Designing a minibinder against a large polyvalent protein associated domain

The target is a large polyvalent protein associated domain-containing protein from Bacillota, possibly just one domain of it.

Target sequence: MQRLRKERTEEALWDCVTAYQDFEFHTYSGLPYSYHMKYGRSGTYTKELWINRREKSKSLVWSSVRSAYQKVLELQQESERPVVERPKALGDIRGITYIYGIFYEFALLEMPEKAKEKIALQTAGQKSPEK

Starting binder sequence: QRFSLEELRDRARHDIREFARRGLGEVLSENAVTVDGRVYNADDLPADAGELEAQIALFQRAWREALAQ

Predicted structure:
Amino acid sequence: MQRLRKERTEEALWDCVTAYQDFEFHTYSGLPYSYHMKYGRSGTYTKELWINRREKSKSLVWSSVRSAYQKVLELQQESERPVVERPKALGDIRGITYIYGIFYEFALLEMPEKAKEKIALQTAGQKSPEK
Amino acid sequence: QRFSLEELRDRARHDIREFARRGLGEVLSENAVTVDGRVYNADDLPADAGELEAQIALFQRAWREALAQ
Repeated sequence: MQRLRKERTEEALWDCVTAYQDFEFHTYSGLPYSYHMKYGRSGTYTKELWINRREKSKSLVWSSVRSAYQKVLELQQESERPVVERPKALGDIRGITYIYGIFYEFALLEMPEKAKEKIALQTAGQKSPEK
Repeated sequence: QRFSLEELRDRARHDIREFARRGLGEVLSENAVTVDGRVYNADDLPADAGELEAQIALFQRAWREALAQ
């Protein structure tokens, strides 16, 4: 994600998150998910990510995403794309598993090799959209 | 249904205005841009949900491409 490499701000993160509604992310365990956003009474986004799930709707408040991002920015002082071994390393945050997968896709952090292998196996039985 | 017609219209309108504000596509005004050779105006949205969904998908692709630069 070149924008976030050039501009490490909450505004740049928000722009990427809004652009990637309904994109297919993967959790640390390799399970696919996506999210969408909703509009409030003012005609602006409600600062929530609604995880698209079959059984029940779950939302992530933006303050949770911001908190995890602050932790990533701390880790980025040592490496531009730090390896984060587990989602919990970003904080004790409800839904951190989803935030972690989003941040991986945005190249803000790196997953350990075992987690990347799980994601590769999940997608190996599926051709890319261009195929 | 995932989204109401009004929610689709709100998102389509927001996308056009954000493109204009950020200088994405060919900017005609604060409410109008050209994307892929077609003009999109925040004050003249399609009435059809299918057309709105197609527009939103197009803008998503264009936005993602811009952010990848």

Every structure here is computed, and each verdict of better or worse comes from a prediction about the interface rather than a measured affinity.

1. The binder with V39R and W63F is predicted to outbind the starting design. Position 39, on the binder's third strand, has no steady contact with the target as either valine or arginine. In the second helix, Trp63 lies against the target's Asp15 and Ala19, while the smaller Phe63 only grazes Ala19. The binder's Glu18 also ends up near the like-charged target Asp15. These contacts don't explain the gain, and neither mutation can take the credit alone. Both carry forward, making this candidate the parent, the best design so far and the base for further mutations.

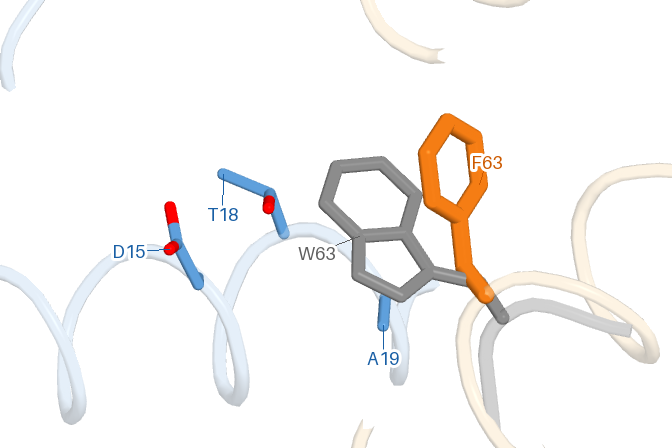
W63F beside target Asp15, Thr18 and Ala19, with the old side chain in gray, the new one in orange and the target's residues in blue. Here and below, any dashes link polar atoms that lie close in one sampled model; the text counts only contacts that most of the models share.

2. The H14N variant is predicted to engage the target more strongly than the parent does. His14, in the binder's first helix, hydrogen-bonds to target Tyr39 and rests against both Tyr39 and Tyr45. Asn14 keeps only the packing on Tyr39, but the interface shifts around it. The binder's Asp15 now hydrogen-bonds to Tyr39, its Arg22 trades packing on target Asp15 for a hydrogen bond to Thr18, and its Gln60 switches from the backbone of Gln21 to that of Thr18. The charge repulsion at binder Glu18 also disappears. A smaller polar side chain may let the neighbors settle more comfortably. H14N joins the parent.

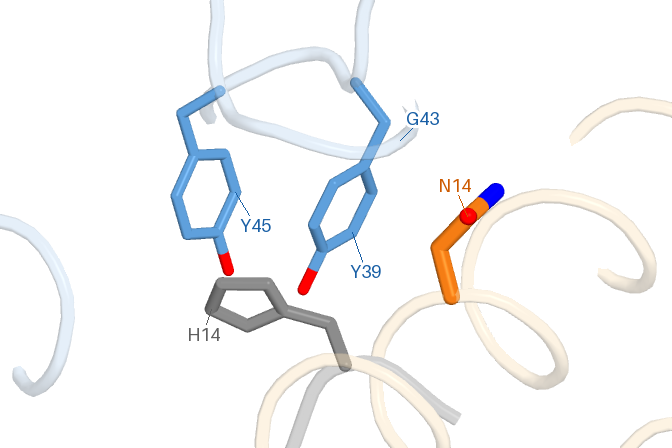
H14N near target Tyr39, Gly43 and Tyr45.

3. The A32V substitution is predicted to be about neutral for affinity. Position 32 sits on the binder's second strand, and neither alanine nor valine makes lasting contact with the target, which probably explains why the extra bulk matters so little. Elsewhere, binder Arg64 stops packing on target Phe23, at no evident cost. The parent stays as it is.

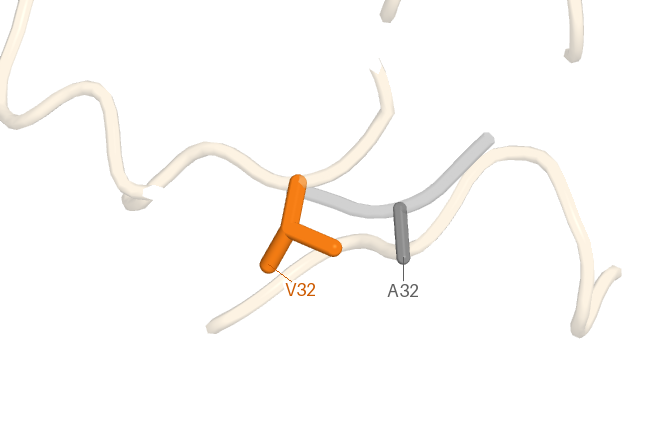
A32V, with no target residue close enough to be drawn.

4. The next candidate carries L67R, which badly hurts predicted binding. Leu67, near the end of the binder's second helix, nestles against target Asp15, Cys16, Ala19 and Tyr20. With arginine there, the binder cannot be placed on the target with confidence, so there are no new contacts to read. The patch is largely nonpolar despite the aspartate, and it likely suits a compact hydrocarbon side chain better than a long, charged one. The parent keeps Leu67.

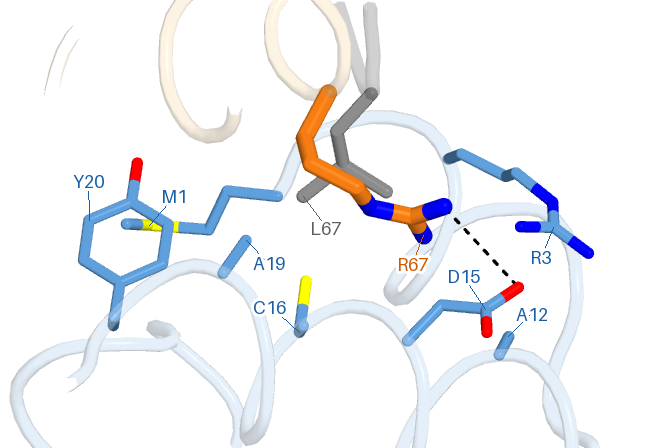
L67R among target residues including Arg3, Asp15, Cys16, Ala19 and Tyr20.

5. Carrying N14L and F63Y, the binder is expected to attach far less firmly. In the parent, Asn14 rests on target Tyr39 and Phe63 on Ala19, while the candidate has no reliable bound arrangement. Leucine replaces a polar amide with a hydrocarbon of similar size, and tyrosine brings a hydroxyl to a ring that sits on a nonpolar methyl group. Either could be responsible, and both are dropped.

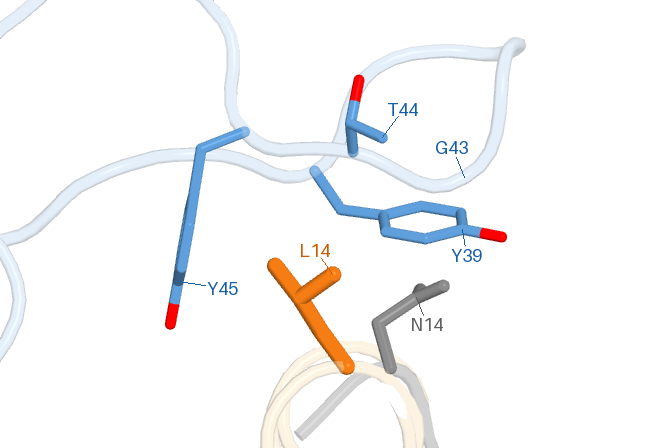
N14L near target Tyr39, Thr44 and Tyr45.

6. The binder with F3S and L67H is predicted to underperform the parent. Phe3, in the binder's opening loop, leans on target His36, and the much smaller serine loses that contact. His67 hydrogen-bonds to target Arg3 and still touches Asp15, but gives up leucine's packing on Cys16, Ala19 and Tyr20. Binder Arg11 also picks up a hydrogen bond to target Tyr45. The new polar contacts apparently fail to repay the lost packing, though the cost can't be divided between the two sites. Neither mutation is kept.

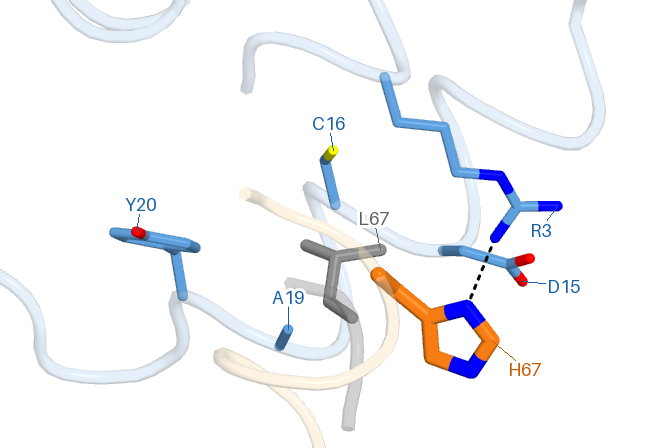
L67H with target Arg3, Asp15, Cys16, Ala19 and Tyr20.

7. The R64W variant engages the target far more weakly than the parent in the prediction. Arg64, in the binder's second helix, hydrogen-bonds to the backbone of target Ala19 and Gln21 while lying against Ala19, Tyr20 and Phe23, just where a target helix gives way to a loop. Arginine suits such a spot, with a flexible stalk for packing and a tip rich in hydrogen-bond donors. Tryptophan yields no trustworthy complex, probably because its rigid ring cannot reproduce that combination. Arg64 stays.

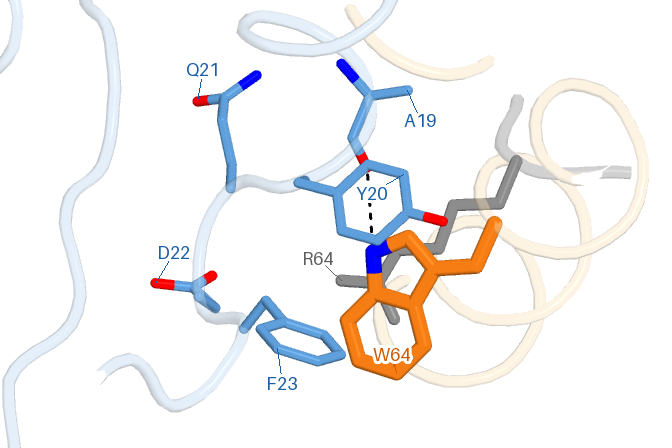
R64W beside the target stretch from Ala19 to Phe23.

8. The F63M substitution sharply reduces predicted affinity. The binder's Phe63 has only a modest contact, with target Ala19, yet methionine leaves the binder without a well-defined position on the target. Both side chains are hydrophobic, so that property alone is not enough. A flat, rigid ring, shared by the starting tryptophan, may matter for seating this helix, although the contacts don't account for so large a drop. The parent retains Phe63.

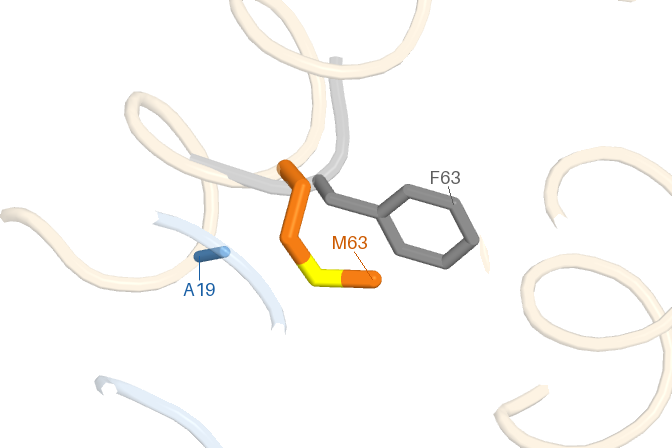
F63M next to target Ala19.

9. Next come R22K and R64I, which together do heavy damage to predicted binding. The parent's Arg22, in the first helix, hydrogen-bonds to target Thr18, and lysine keeps its charge with a smaller tip. Isoleucine at 64 has no side-chain donor to offer the backbone of target Ala19 and Gln21. No dependable complex emerges. R64W makes position 64 the natural suspect, but R22K is not cleared, and both are discarded.

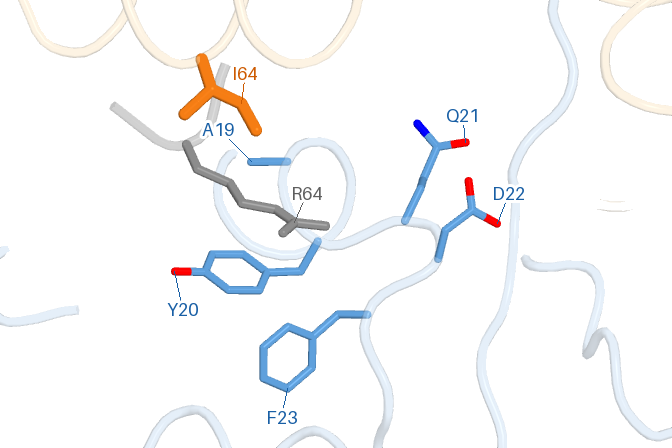
R64I, with the variant laid onto the parent's pose, near target Ala19, Tyr20, Gln21 and Phe23.

10. With D10W and N14F, the binder is expected to hold the target much less firmly. Both positions lie in the first helix and face target Tyr39, which Asp10 only brushes and Asn14 packs against. Aromatic rings might seem good partners for a tyrosine, but the binding mode becomes uncertain. Two large side chains may crowd the target loop, or this site may prefer polar neighbors. The pair doesn't separate these possibilities, and the parent is unchanged.

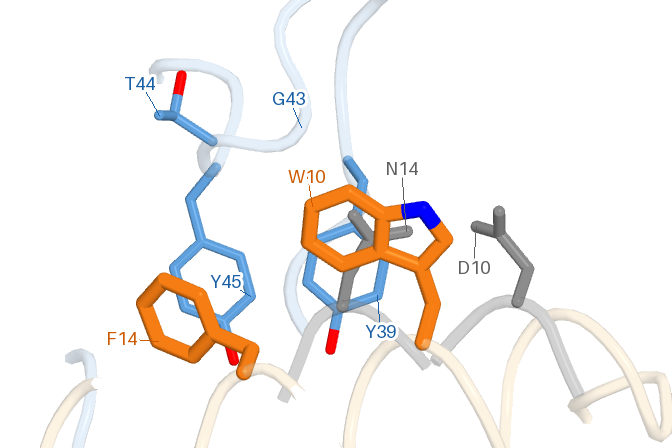
N14F and D10W near target Tyr39, Gly43, Thr44 and Tyr45.

11. The binder with R11L and R22V is predicted to fall far short of the parent. In the parent's first helix, Arg11 forms a salt bridge with target Asp22, and Arg22 hydrogen-bonds to Thr18. Leucine and valine can do neither, and the candidate finds no convincing placement. Losing long, positive side chains beside a surface that includes target Asp15 and Asp22 is a plausible cause, though their separate shares are unknown. Both arginines stay.

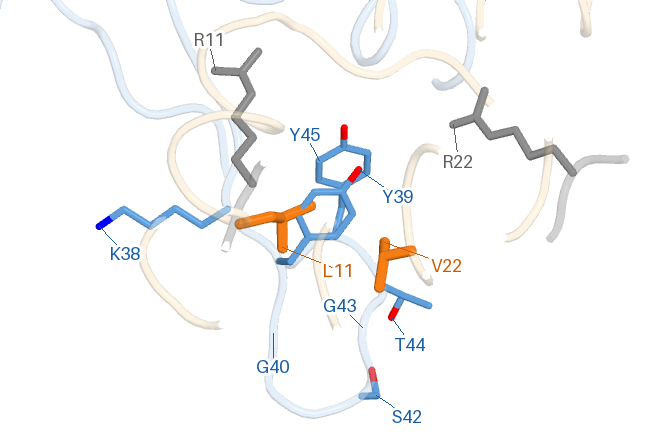
R11L and R22V, with the variant laid onto the parent's pose and target residues including Lys38, Tyr39, Thr44 and Tyr45.

12. The variant with F63W and R64E is modelled as engaging the target much less strongly than the parent. Tryptophan replaces the phenylalanine lying on target Ala19, and glutamate replaces the arginine that reaches the target backbone. The resulting complex is too uncertain to interpret. Since the starting design forms an interface with Trp63, suspicion falls more on Glu64, which cannot donate hydrogen bonds to backbone carbonyls and brings negative charge toward target Asp22. Neither mutation carries forward.

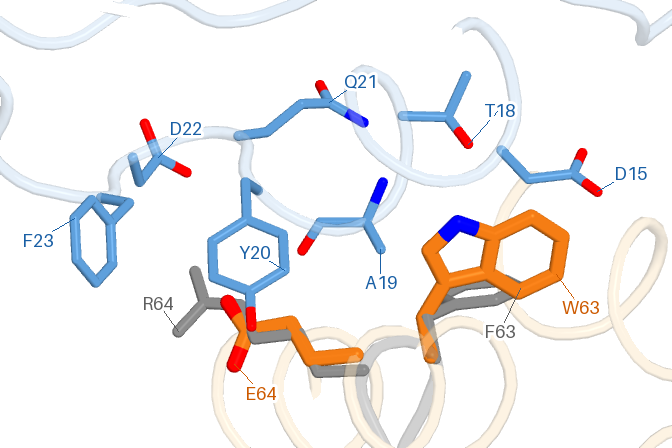
R64E and F63W, with the variant laid onto the parent's pose, near target Asp15, Ala19, Gln21, Asp22 and Phe23.

13. Combining N14L and R64I greatly reduces predicted affinity. The parent's contacts from Asn14 to target Tyr39, and from Arg64 to the region around Ala19 and Gln21, give way to a binder with no settled position. Both mutations have appeared in poorly performing candidates already, but always with a partner, so neither is isolated. The result is consistent with both sites preferring polar side chains, and the parent stands.

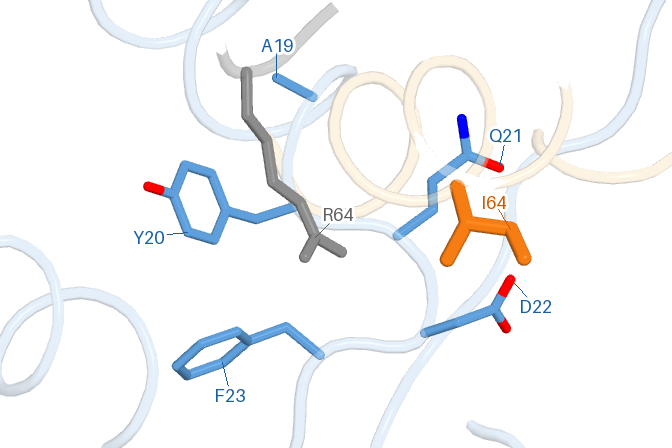
R64I, with the variant laid onto the parent's pose, beside target residues Ala19 through Phe23.

14. This candidate carries R21Y, which strongly hurts computed binding. Arg21, in the binder's first helix, has no persistent contact with the target in the parent, yet tyrosine there leaves no credible bound structure. The contacts don't explain this. The lesson is that a residue without a steady partner is not necessarily free to change, and Arg21 is retained.

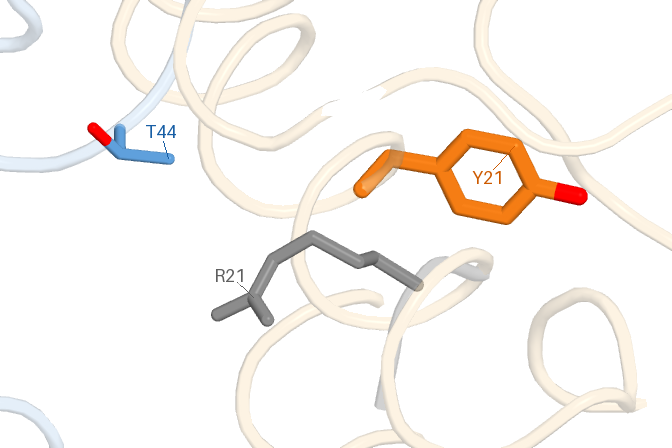
R21Y near target Thr44.

15. Carrying D15F and R64Q, the binder is predicted to attach much more loosely. Phenylalanine removes the hydrogen bond from binder Asp15 to target Tyr39 and adds considerable bulk. Glutamine at 64 can still donate hydrogen bonds, but it is shorter than arginine and uncharged, so it may not reach the backbone of target Ala19 and Gln21. With no reliable complex to inspect, the loss could come from either site. Both mutations are set aside.

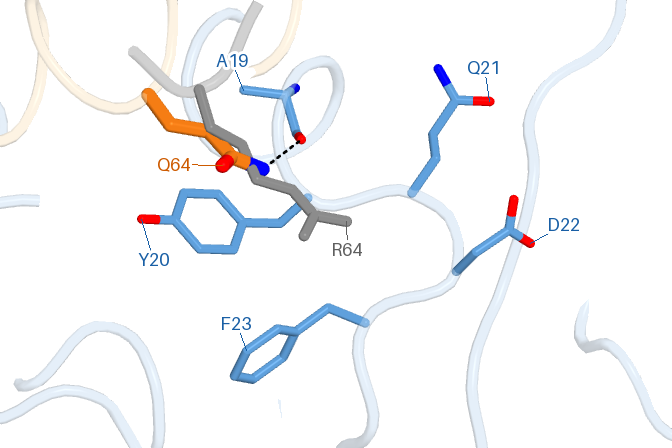
R64Q alongside target Ala19, Tyr20, Gln21, Asp22 and Phe23.

16. The binder with E6D and Q60N is predicted to outbind the parent. Each mutation shortens a side chain by one carbon while keeping its chemistry. Position 6, in the first helix, makes no steady contact before or after. In the second helix, Gln60 hydrogen-bonds to the backbone of target Thr18 and Ala19, whereas Asn60 bonds to Asp22 and the backbone of Gln21. Binder Arg22 meanwhile loses its bond to Thr18. The shorter amide may fit the target loop better, though E6D could also contribute. Both enter the parent.

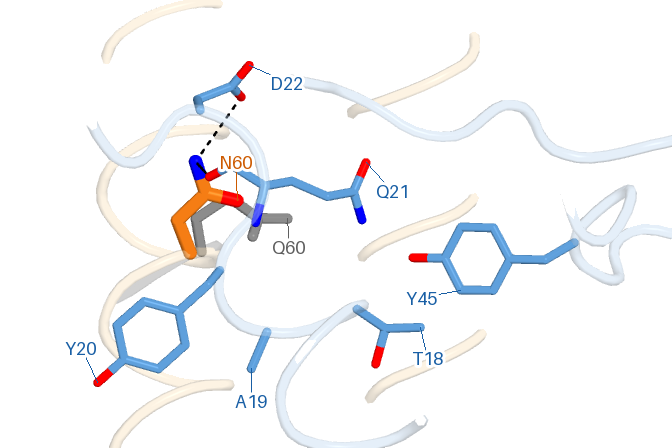
Q60N near target Thr18, Ala19, Gln21 and Asp22.

17. The variant with N60R and F63R is expected to engage the target far less strongly than the parent. Arg60 keeps the hydrogen bond to the backbone of target Gln21, packs on that residue and turns the bond with Asp22 into a salt bridge. Arg63 touches Thr18 as well as Ala19. These richer contacts don't explain the drop. Possible costs include pinning down two flexible, charged side chains, crowding positive charge around binder Arg64, and losing the ring at 63. The parent keeps Asn60 and Phe63.

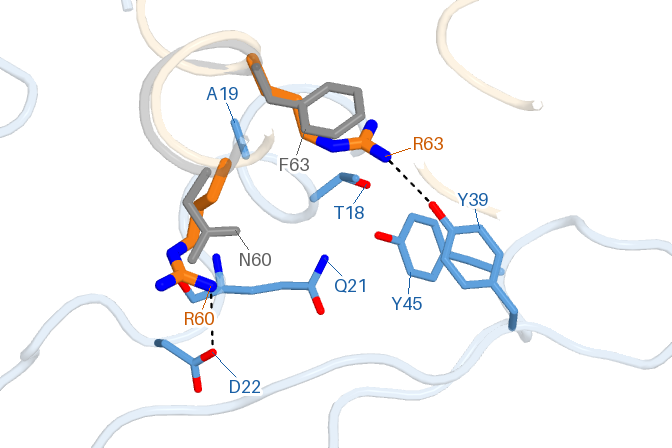
N60R and F63R with target residues including Thr18, Ala19, Gln21 and Asp22.

18. The D15A and T34I substitutions together greatly enhance predicted affinity. Binder Asp15 gives up its hydrogen bond to target Tyr39, and Ala15 only skims Tyr45. Position 34, on the second strand, has no steady target contact as threonine or isoleucine. The new packing appears elsewhere, with binder Phe3 on target Asn52, Arg11 on His36 and Asn14 on Tyr45. A small, uncharged, helix-friendly alanine may let the first helix sit closer, which would also fit the poor showing of the candidate with bulky Phe15. Isoleucine could instead help by steadying the binder's strand, so the credit remains with the pair. Both are kept.

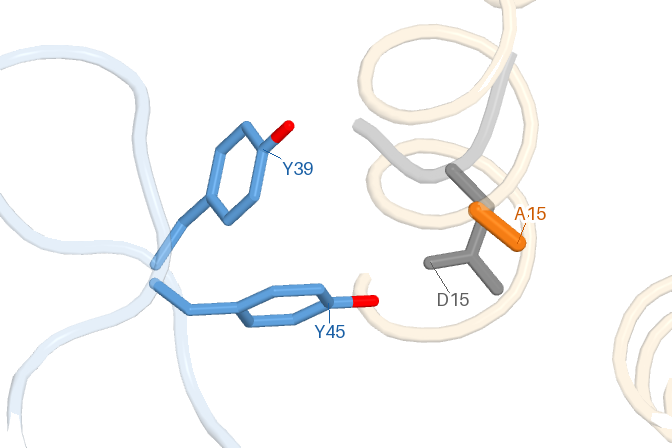
D15A beside target Tyr39 and Tyr45.

That candidate is the best design overall, carrying E6D, H14N, D15A, T34I, V39R, Q60N and W63F. Its interface is modelled with confidence, and it is predicted to bind far better than the starting design.

Final binder sequence: QRFSLDELRDRARNAIREFARRGLGEVLSENAVIVDGRRYNADDLPADAGELEAQIALFNRAFREALAQ

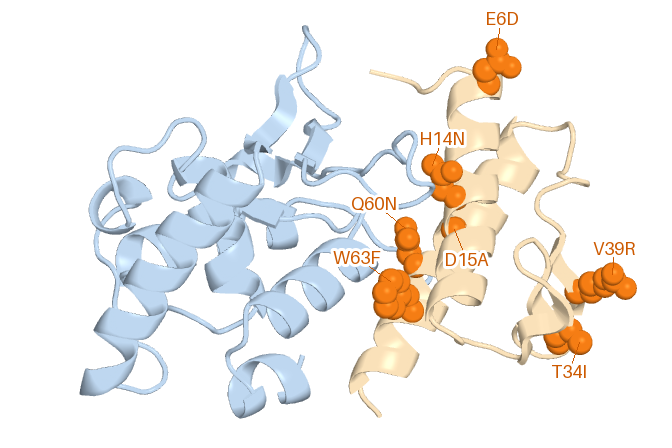
The whole final complex, with the target in pale blue, the binder in pale orange and the side chains that differ from the start as orange spheres.

On the binder's second helix, the predictions favor Arg64 reaching the backbone of target Ala19 and Gln21 while packing on Tyr20 and Phe23. They also favor leucine at 67 over target Cys16 and Ala19, phenylalanine at 63 against Thr18 and Ala19, and a short amide at 60 beside Gln21. Every candidate that replaces Arg64 fares far worse, and those with polar or charged residues at 63 or 67 also lose ground, even when they add contacts.

On the first helix, the predictions favor small side chains facing target Tyr39 and Tyr45, namely polar Asn14 and, in the company of Ile34, Ala15. In the final model, binder Arg17 and Glu18 also meet Tyr39, Arg21 rests on Thr44, and Arg11 and Arg22 form salt bridges with target Asp22 and Asp15, respectively. Binder Phe3 extends the interface to His36 and Asn52. The changes to avoid are methionine at 63, tyrosine at 21 and, on the evidence of paired mutations only, removing Phe3, replacing the salt-bridging arginines, or putting large hydrophobic side chains at 10, 14 and 15.